The target is a winged helix-turn-helix transcriptional regulator from bacteria.

Target sequence: MSRSAADESVFQAIACPTRRALLDVLMLGESNVSSLVASLDVTQSAVSQQLGVLKSAGLVEERSEGRFRYYRLRVEPLSEVDAWLSRYRAHMERQLDALGHLLDTMPDEPEDTAQRDRKKPSKPRKAGTR

Starting antibody, the first parent, with heavy chain (H:) and light chain (L:) each numbered straight along from its first residue: VH: EVQLVQSGAEVKKPGSSVKVSCKASGGIFRNYITSWVRQAPGQGLEWMGGYTPIIGQANYAQKFQGRVTITADESTSTAYMELSSLRSEDTAVYYCARRLTGSPDPSLYDPRRPQYWGQGTLVTVSS VL: DIQMTQSPSSLSASVGDRVTITCRASQSIEIFLNWYQQKPGKAPKLLIYDATSLQSGVPSRFSGSGSGTDFTLTISSLQPEDFATYYCQQFYDGLRTFGQGTKLEIK

Structure prediction before any mutation:
Amino acid sequence: MSRSAADESVFQAIACPTRRALLDVLMLGESNVSSLVASLDVTQSAVSQQLGVLKSAGLVEERSEGRFRYYRLRVEPLSEVDAWLSRYRAHMERQLDALGHLLDTMPDEPEDTAQRDRKKPSKPRKAGTR
Amino acid sequence: EVQLVQSGAEVKKPGSSVKVSCKASGGIFRNYITSWVRQAPGQGLEWMGGYTPIIGQANYAQKFQGRVTITADESTSTAYMELSSLRSEDTAVYYCARRLTGSPDPSLYDPRRPQYWGQGTLVTVSS
Amino acid sequence: DIQMTQSPSSLSASVGDRVTITCRASQSIEIFLNWYQQKPGKAPKLLIYDATSLQSGVPSRFSGSGSGTDFTLTISSLQPEDFATYYCQQFYDGLRTFGQGTKLEIK
């Protein structure tokens, strides 16, 4: 349908392992249905149904050539998923930066109360919340 | 280049089970579908089932449903086929085969669609 | 399961002959059919995929045709190395089923 993006969530489209596997195969190049069936050993009807879901989300494009239908990957709708993830990635980076600043301002040596615990060989600190 | 080495020949009694291994060298394990095909002496090929790592599914031929279990250990790049309740009719050479499936790494793409076959494992079921 | 029936079960032919082997499915499998060659003591080798497409490295004298329920493997000019057993295999229903095989003997 011409309004597939309005009617089908990209998040729902990628929630299924089989649909993600189809996208992985299509990342390698355009494929017809028989090649996708052979690549995953699932039924022809299941592949066609899942391609329909992906097409409605705008993640694949269909073209016909003779008796074959070909599908190719369209990554543009995945920008919505990337945008969503970017907020969480930025939050985690801020937490790691804050920890790094704290660790950089702490004395490495003057743990005289913990002095007997400098069991070698401690590597230089890695940010613990990395 | 993928090479498949199967476990050695086995002699089994009726009613027991056999587990055949198929170790892959070369290639990334999850990029290949494993199939199990057997051939009784003087007879044709018979597909038993397969395993598709990228969706985590095994499929079985109706004839073997309930008697065959196909598993894999990705850490050792080894596929397994276990056949239970053995009968004399299960005497056959058992082959593993692998073919490329989807991969997120485009450098592993091969349009030649290569198939790799193990050397076969003879399983003999006799009293 | 979908049944695959090959014909003939065996045949003899001379070098240079045109050979045909047929395969019939118990229901339509569209183009979801492969052809394999197997020589004694060896693993099978894929010749034709998707009913008509020639596998890389397979000589052009091999060809496949058909769709639906009736399929044909043709060897246009038989060579000595073509002595083997030939199998069709369907993969339409997420399972795979081989035909019973056709043994080709060279006179």

Every structure and every verdict on binding below is computed from a modelled interface; none of it is measured.

### Mutant 1: H:N59->S, L:F91->N, L:G94->R

Q: State whether the changes H:N59->S, L:F91->N and L:G94->R, made together, are predicted to be favourable or unfavourable for binding.

A: Strongly unfavourable, by prediction, so the parent stays. In the parent, H:N59 in CDR-H2 hydrogen-bonds through its side chain to the backbone of the target's D41. In CDR-L3, L:F91 packs against target S34 and A38, while L:G94 only brushes D41, V42 and T43. The mutant has no reliable modelled pose, so its new contacts cannot be read. A likely contributor is the large arginine replacing a glycine that has no side chain, but three changes arrive together and none can be singled out.

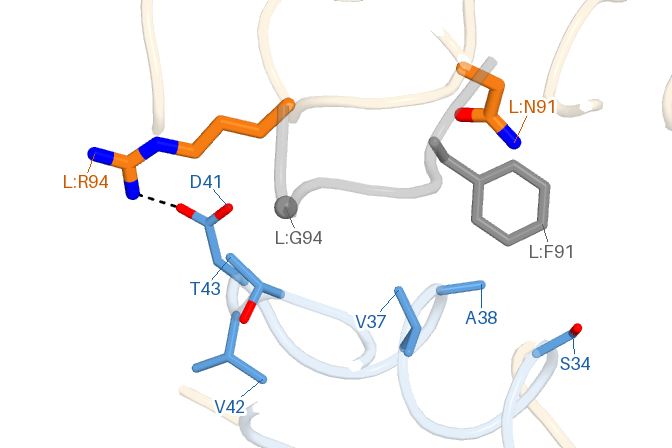
Close-up of L:F91->N and L:G94->R beside target S34, V37, A38, D41, V42 and T43, with old side chains gray, new ones orange and target residues blue. In every panel, a dashed line is a polar contact in that particular model; only those that persist from model to model count as bonds in the text.

### Mutant 2: H:I33->H, L:F32->S, L:F91->S

Q: Please excuse the basic question, but what do H:I33->H, L:F32->S and L:F91->S together do to predicted affinity for the target?

A: They are expected to reduce it greatly, and the parent is kept. All three parent residues are hydrophobic. H:I33 in CDR-H1 packs on target S39, L40 and D41; L:F32 in CDR-L1 packs on V33, S34 and Q44; L:F91 in CDR-L3 packs on S34 and A38. The model finds no dependable placement for the replacements. The probable reason is lost hydrophobic surface, since histidine is more polar than isoleucine and serine is both small and polar. How the damage divides among the three is unknown.

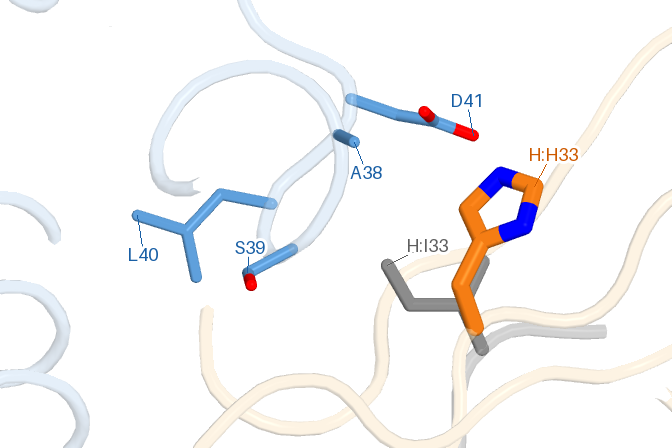
Close-up of H:I33->H, laid onto the parent's pose, with target A38, S39, L40 and D41.

### Mutant 3: H:N59->A, H:R99->Y, H:T101->N

Q: Is the combination of H:N59->A, H:R99->Y and H:T101->N predicted to be deleterious to binding of the target?

A: Yes, severely deleterious in the prediction; the parent remains. H:N59 hydrogen-bonds to the backbone of target D41. In CDR-H3, H:R99 does two jobs, a salt bridge with D41 and a hydrogen bond to the backbone of A38, and H:T101 hydrogen-bonds to the backbone of S39. The mutant's pose is too uncertain to show what replaces these. One plausible loss is charge: tyrosine has no positive charge to pair with the acidic D41. The other two changes may matter as well.

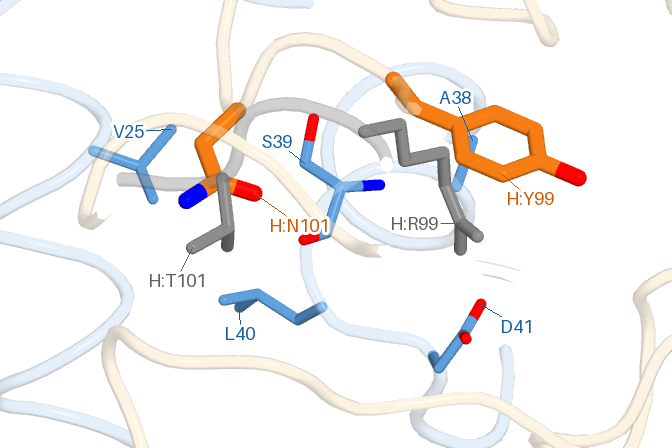
Close-up of H:R99->Y and H:T101->N with target V25, A38, S39, L40 and D41.

### Mutant 4: H:N59->D, L:F91->Q, L:Y92->R

Q: Classify the predicted effect of H:N59->D, L:F91->Q and L:Y92->R on interface affinity: enhancing, neutral, or detrimental?

A: Detrimental, and by a wide predicted margin, so the parent is unchanged. The parent's H:N59 bonds to the backbone of target D41, L:F91 packs on S34 and A38, and its CDR-L3 neighbour L:Y92 packs on Q44. None of the three new residues has a trustworthy modelled position. Aspartate at H:59 would put a negative charge near the target's own negative D41, which probably does not help, though the light-chain changes could be equally to blame.

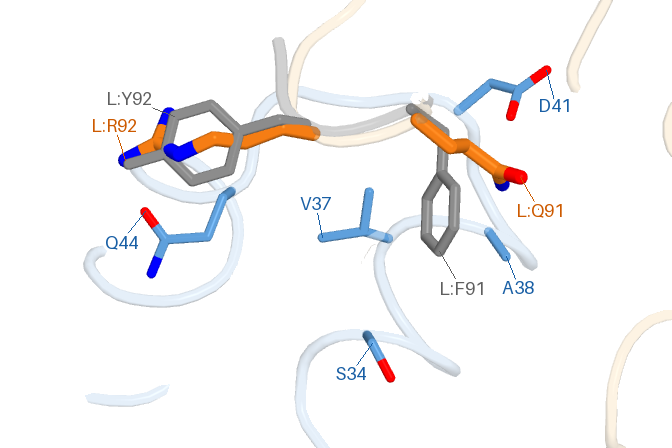
Close-up of L:F91->Q and L:Y92->R, laid onto the parent's pose, with target S34, V37, A38, D41 and Q44.

### Mutant 5: H:N31->D

Q: State whether H:N31->D is predicted to be favourable or unfavourable for binding.

A: Neither; it looks neutral in the model, and the parent is retained. H:N31 sits in CDR-H1 but makes no lasting contact with the target, and neither does the aspartate that replaces it. The modelled pose shifts somewhat, yet predicted binding is about the same. The new negative charge presumably has no close target partner to help or offend.

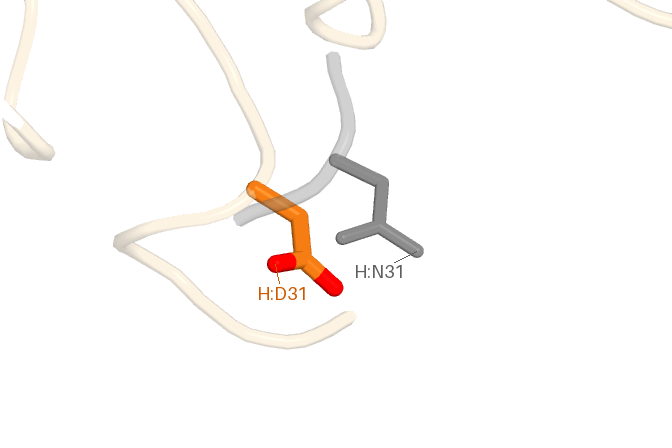
Close-up of H:N31->D, where no target residue lies close enough to be drawn.

### Mutant 6: H:R99->K, L:G94->K

Q: Please excuse the basic question, but what do H:R99->K and L:G94->K together do to predicted affinity for the target?

A: They are predicted to reduce it, plainly though not drastically, and the parent carries on. H:R99 pairs with target D41 and also hydrogen-bonds to the backbone of A38; L:G94 lightly touches D41, V42 and T43. The new contacts cannot be read with confidence. Lysine at H:99 keeps the positive charge, so charge alone does not account for the loss. Bulk at L:94, where glycine has no side chain, is a possible cause, but the pair is not separated.

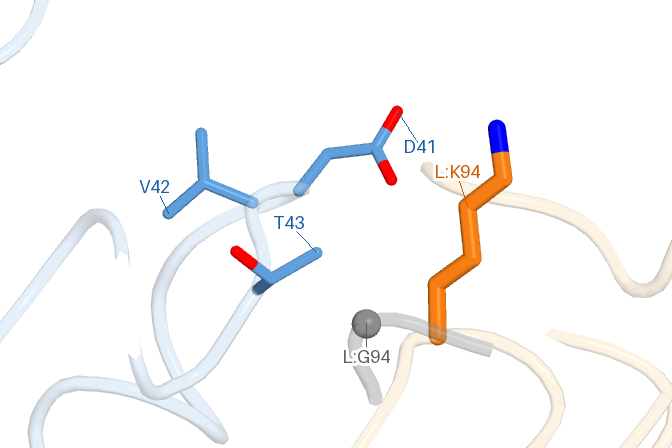
Close-up of L:G94->K with target D41, V42 and T43.

### Mutant 7: L:T52->S

Q: Is L:T52->S predicted to be deleterious to binding of the target?

A: No, it is computed to be neutral, and the parent stays in place. L:T52, in CDR-L2, just grazes target R67, and the serine makes no steady contact at all. Serine is a slightly smaller residue that keeps the hydroxyl group, so little is probably at stake at this edge of the interface.

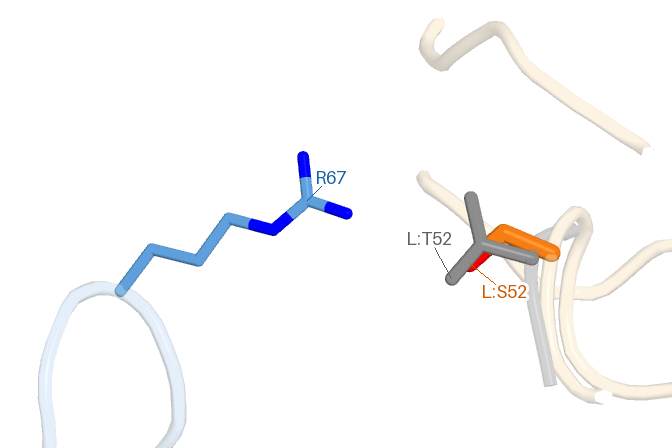
Close-up of L:T52->S with target R67.

### Mutant 8: H:I33->S, H:T52->F, H:T101->V

Q: Classify the predicted effect of H:I33->S, H:T52->F and H:T101->V on interface affinity: enhancing, neutral, or detrimental?

A: Detrimental, with a large predicted drop; the parent holds. H:I33 packs on target S39, L40 and D41. H:T52 in CDR-H2 packs on L40 and hydrogen-bonds to its backbone, and H:T101 does the same kind of bonding to the backbone of S39. The mutant's pose is not reliable enough to show new contacts. Phenylalanine and valine side chains cannot hydrogen-bond, so both threonine bonds would be lost, a likely part of the cost. The share due to H:I33->S is unknown.

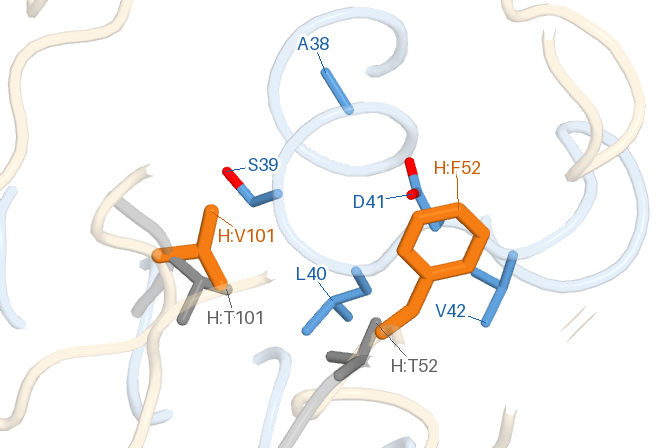
Close-up of H:T52->F and H:T101->V, laid onto the parent's pose, with target A38, S39, L40, D41 and V42.

### Mutant 9: H:I54->V, L:I31->K

Q: State whether H:I54->V and L:I31->K together are predicted to be favourable or unfavourable for binding.

A: Favourable, according to the model, and this mutant becomes the new parent. In CDR-H2, valine at H:54 still packs on target A21, as isoleucine did. In CDR-L1, L:I31 packed on R67 and F68, and the lysine makes no steady contact. Elsewhere, H:G102 in CDR-H3 gains a backbone-to-backbone hydrogen bond with S39. That bond may underlie the improvement, but the contacts do not show which change brings it.

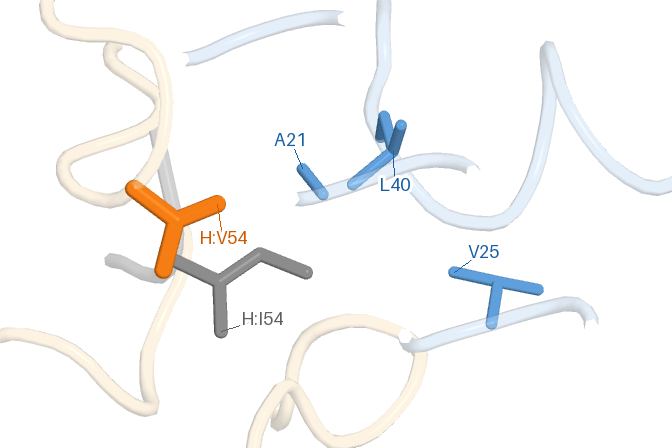
Close-up of H:I54->V with target A21, V25 and L40.

### Mutant 10: H:R99->Y, L:G94->L

Q: Please excuse the basic question, but what do H:R99->Y and L:G94->L together do to predicted affinity for the target?

A: They are expected to lower it sharply, so the parent from mutant 9 stands. H:R99 again provides the salt bridge with target D41 and the bond to the backbone of A38, while L:G94 skims V37, D41 and V42. No confident contacts can be given for the tyrosine or the leucine. Tyrosine's lack of positive charge opposite D41 is a reasonable suspect, with the added bulk at L:94 unresolved.

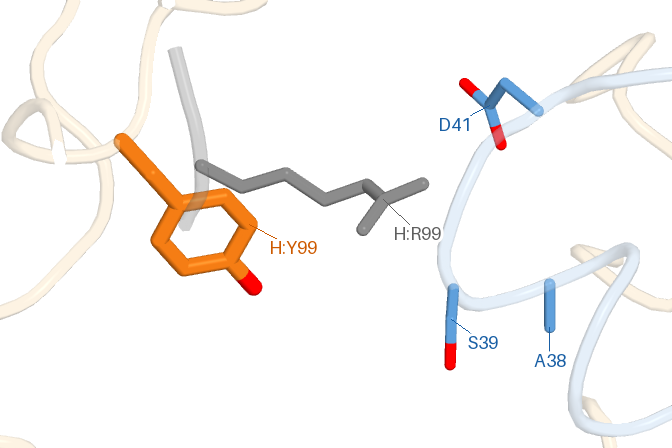
Close-up of H:R99->Y, laid onto the parent's pose, with target A38, S39 and D41.

### Mutant 11: H:P104->V

Q: Is H:P104->V predicted to be deleterious to binding of the target?

A: No; it is predicted to be advantageous, and the mutant becomes the parent. H:P104, in CDR-H3, has no steady contact with the target. Valine lightly touches L28, and its neighbour H:D105 now packs on L28 too. A hydrophobic side chain plausibly suits a spot beside a leucine. As the only change here, it can take the credit for the predicted gain.

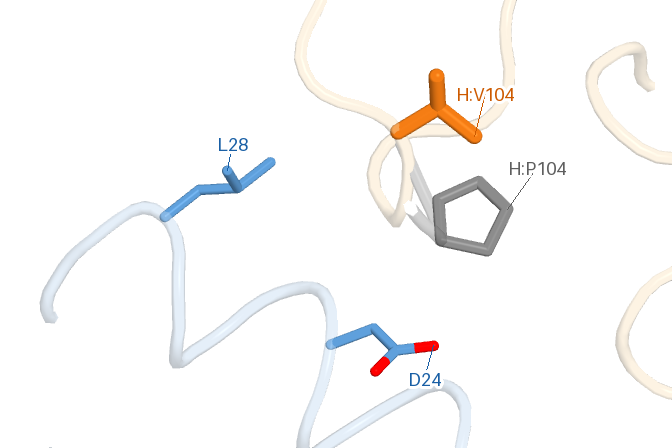
Close-up of H:P104->V with target D24 and L28.

### Mutant 12: H:R112->F, L:F32->L, L:F91->K

Q: Classify the predicted effect of H:R112->F, L:F32->L and L:F91->K on interface affinity: enhancing, neutral, or detrimental?

A: Enhancing, in the model's estimate, and this mutant is the new parent. H:112, in CDR-H3, has no steady target contact before or after. L:F32 packed on target S34, S35 and A38; leucine keeps only S34. L:K91 still packs on A38, as phenylalanine did, probably through its long hydrocarbon chain. Two bonds appear elsewhere: L:E30 to N32, and L:R96 to the backbone of A38. The three changes share the credit.

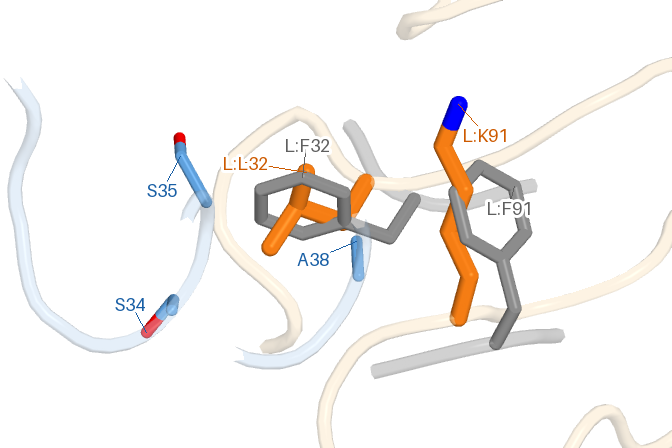
Close-up of L:F32->L and L:F91->K with target S34, S35 and A38.

### Mutant 13: L:K91->F, L:G94->R

Q: State whether L:K91->F and L:G94->R together are predicted to be favourable or unfavourable for binding.

A: Very unfavourable, by prediction, and the parent is kept. L:K91 packs on target A38, and L:G94 brushes V37, D41 and V42; the mutant offers no dependable view of what follows. Phenylalanine at L:91 was present in earlier parents, so it is not unworkable in itself. That makes the bulky arginine at L:94 the likelier problem, though this mutant does not prove it.

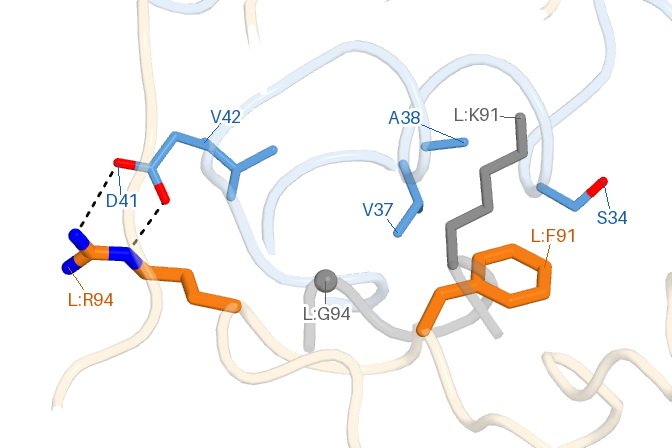
Close-up of L:K91->F and L:G94->R with target S34, V37, A38, D41 and V42.

### Mutant 14: H:V54->L, L:L32->Y

Q: Please excuse the basic question, but what do H:V54->L and L:L32->Y together do to predicted affinity for the target?

A: They are predicted to reduce it heavily, and the parent survives. Yet the new residues look busy. H:L54 packs on target A21, which valine only touched, and L:Y32 packs on S34, S35 and A38 while hydrogen-bonding to N32 and to the backbone of S35. Against that, H:D105 loses its packing on L28, and L:E30 loses both its bond to N32 and its packing on F68. Those losses may contribute, but the contacts do not fully explain so large a drop.

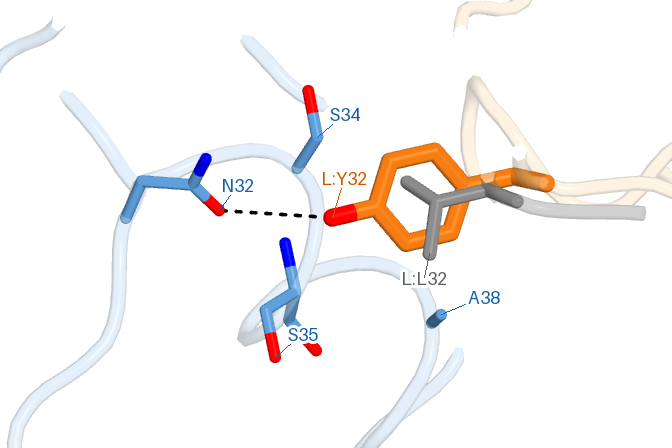
Close-up of L:L32->Y with target N32, S34, S35 and A38.

### The best design

The best design is mutant 12, predicted to bind far better than the starting antibody. It carries H:I54->V, H:P104->V, H:R112->F, L:I31->K, L:F32->L and L:F91->K.

Final sequence: VH: EVQLVQSGAEVKKPGSSVKVSCKASGGIFRNYITSWVRQAPGQGLEWMGGYTPVIGQANYAQKFQGRVTITADESTSTAYMELSSLRSEDTAVYYCARRLTGSVDPSLYDPFRPQYWGQGTLVTVSS VL: DIQMTQSPSSLSASVGDRVTITCRASQSIEKLLNWYQQKPGKAPKLLIYDATSLQSGVPSRFSGSGSGTDFTLTISSLQPEDFATYYCQQKYDGLRTFGQGTKLEIK

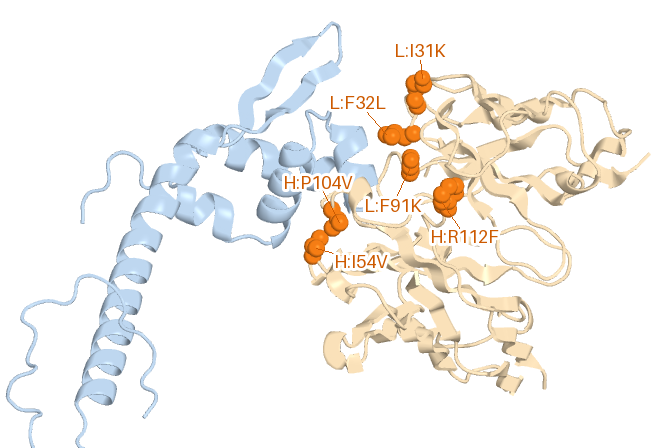
The whole final complex, with the target pale blue, the antibody pale orange and the side chains that differ from the start shown as orange spheres.

### What this target wants from a binder

Q: What do the predictions favor against this target?

A: They favor positive charge facing the target's D41, supplied by H:R99 and L:R96. Tyrosine and lysine at H:99 both appear only in losing mutants, always with other changes, so arginine is the safer choice. They favor small polar side chains that reach the target's backbone: H:T52 to L40, H:N59 to D41 and H:T101 to S39. Every replacement tried at these three positions sits in a losing combination, so their individual weight stays uncertain.

Hydrophobic side chains suit H:33 and H:55, near L40 and T18. A modest one suits H:104, beside L28, the clearest single lesson here. At H:54, isoleucine and valine both serve, while leucine is seen only in a losing pair. On the light chain, L:E30 is worth protecting for its contacts with N32, S34 and F68, as is L:Y92 for S34 and Q44. Leucine at L:32 and lysine at L:91 belong to the best design, whereas small or short polar replacements at L:91 appear only in losing mutants.

The main thing to avoid is bulk at L:94: arginine, lysine and leucine all coincide with predicted losses, though never alone. And a mutant that gains contacts, as L:L32->Y does, can still be predicted to bind much worse.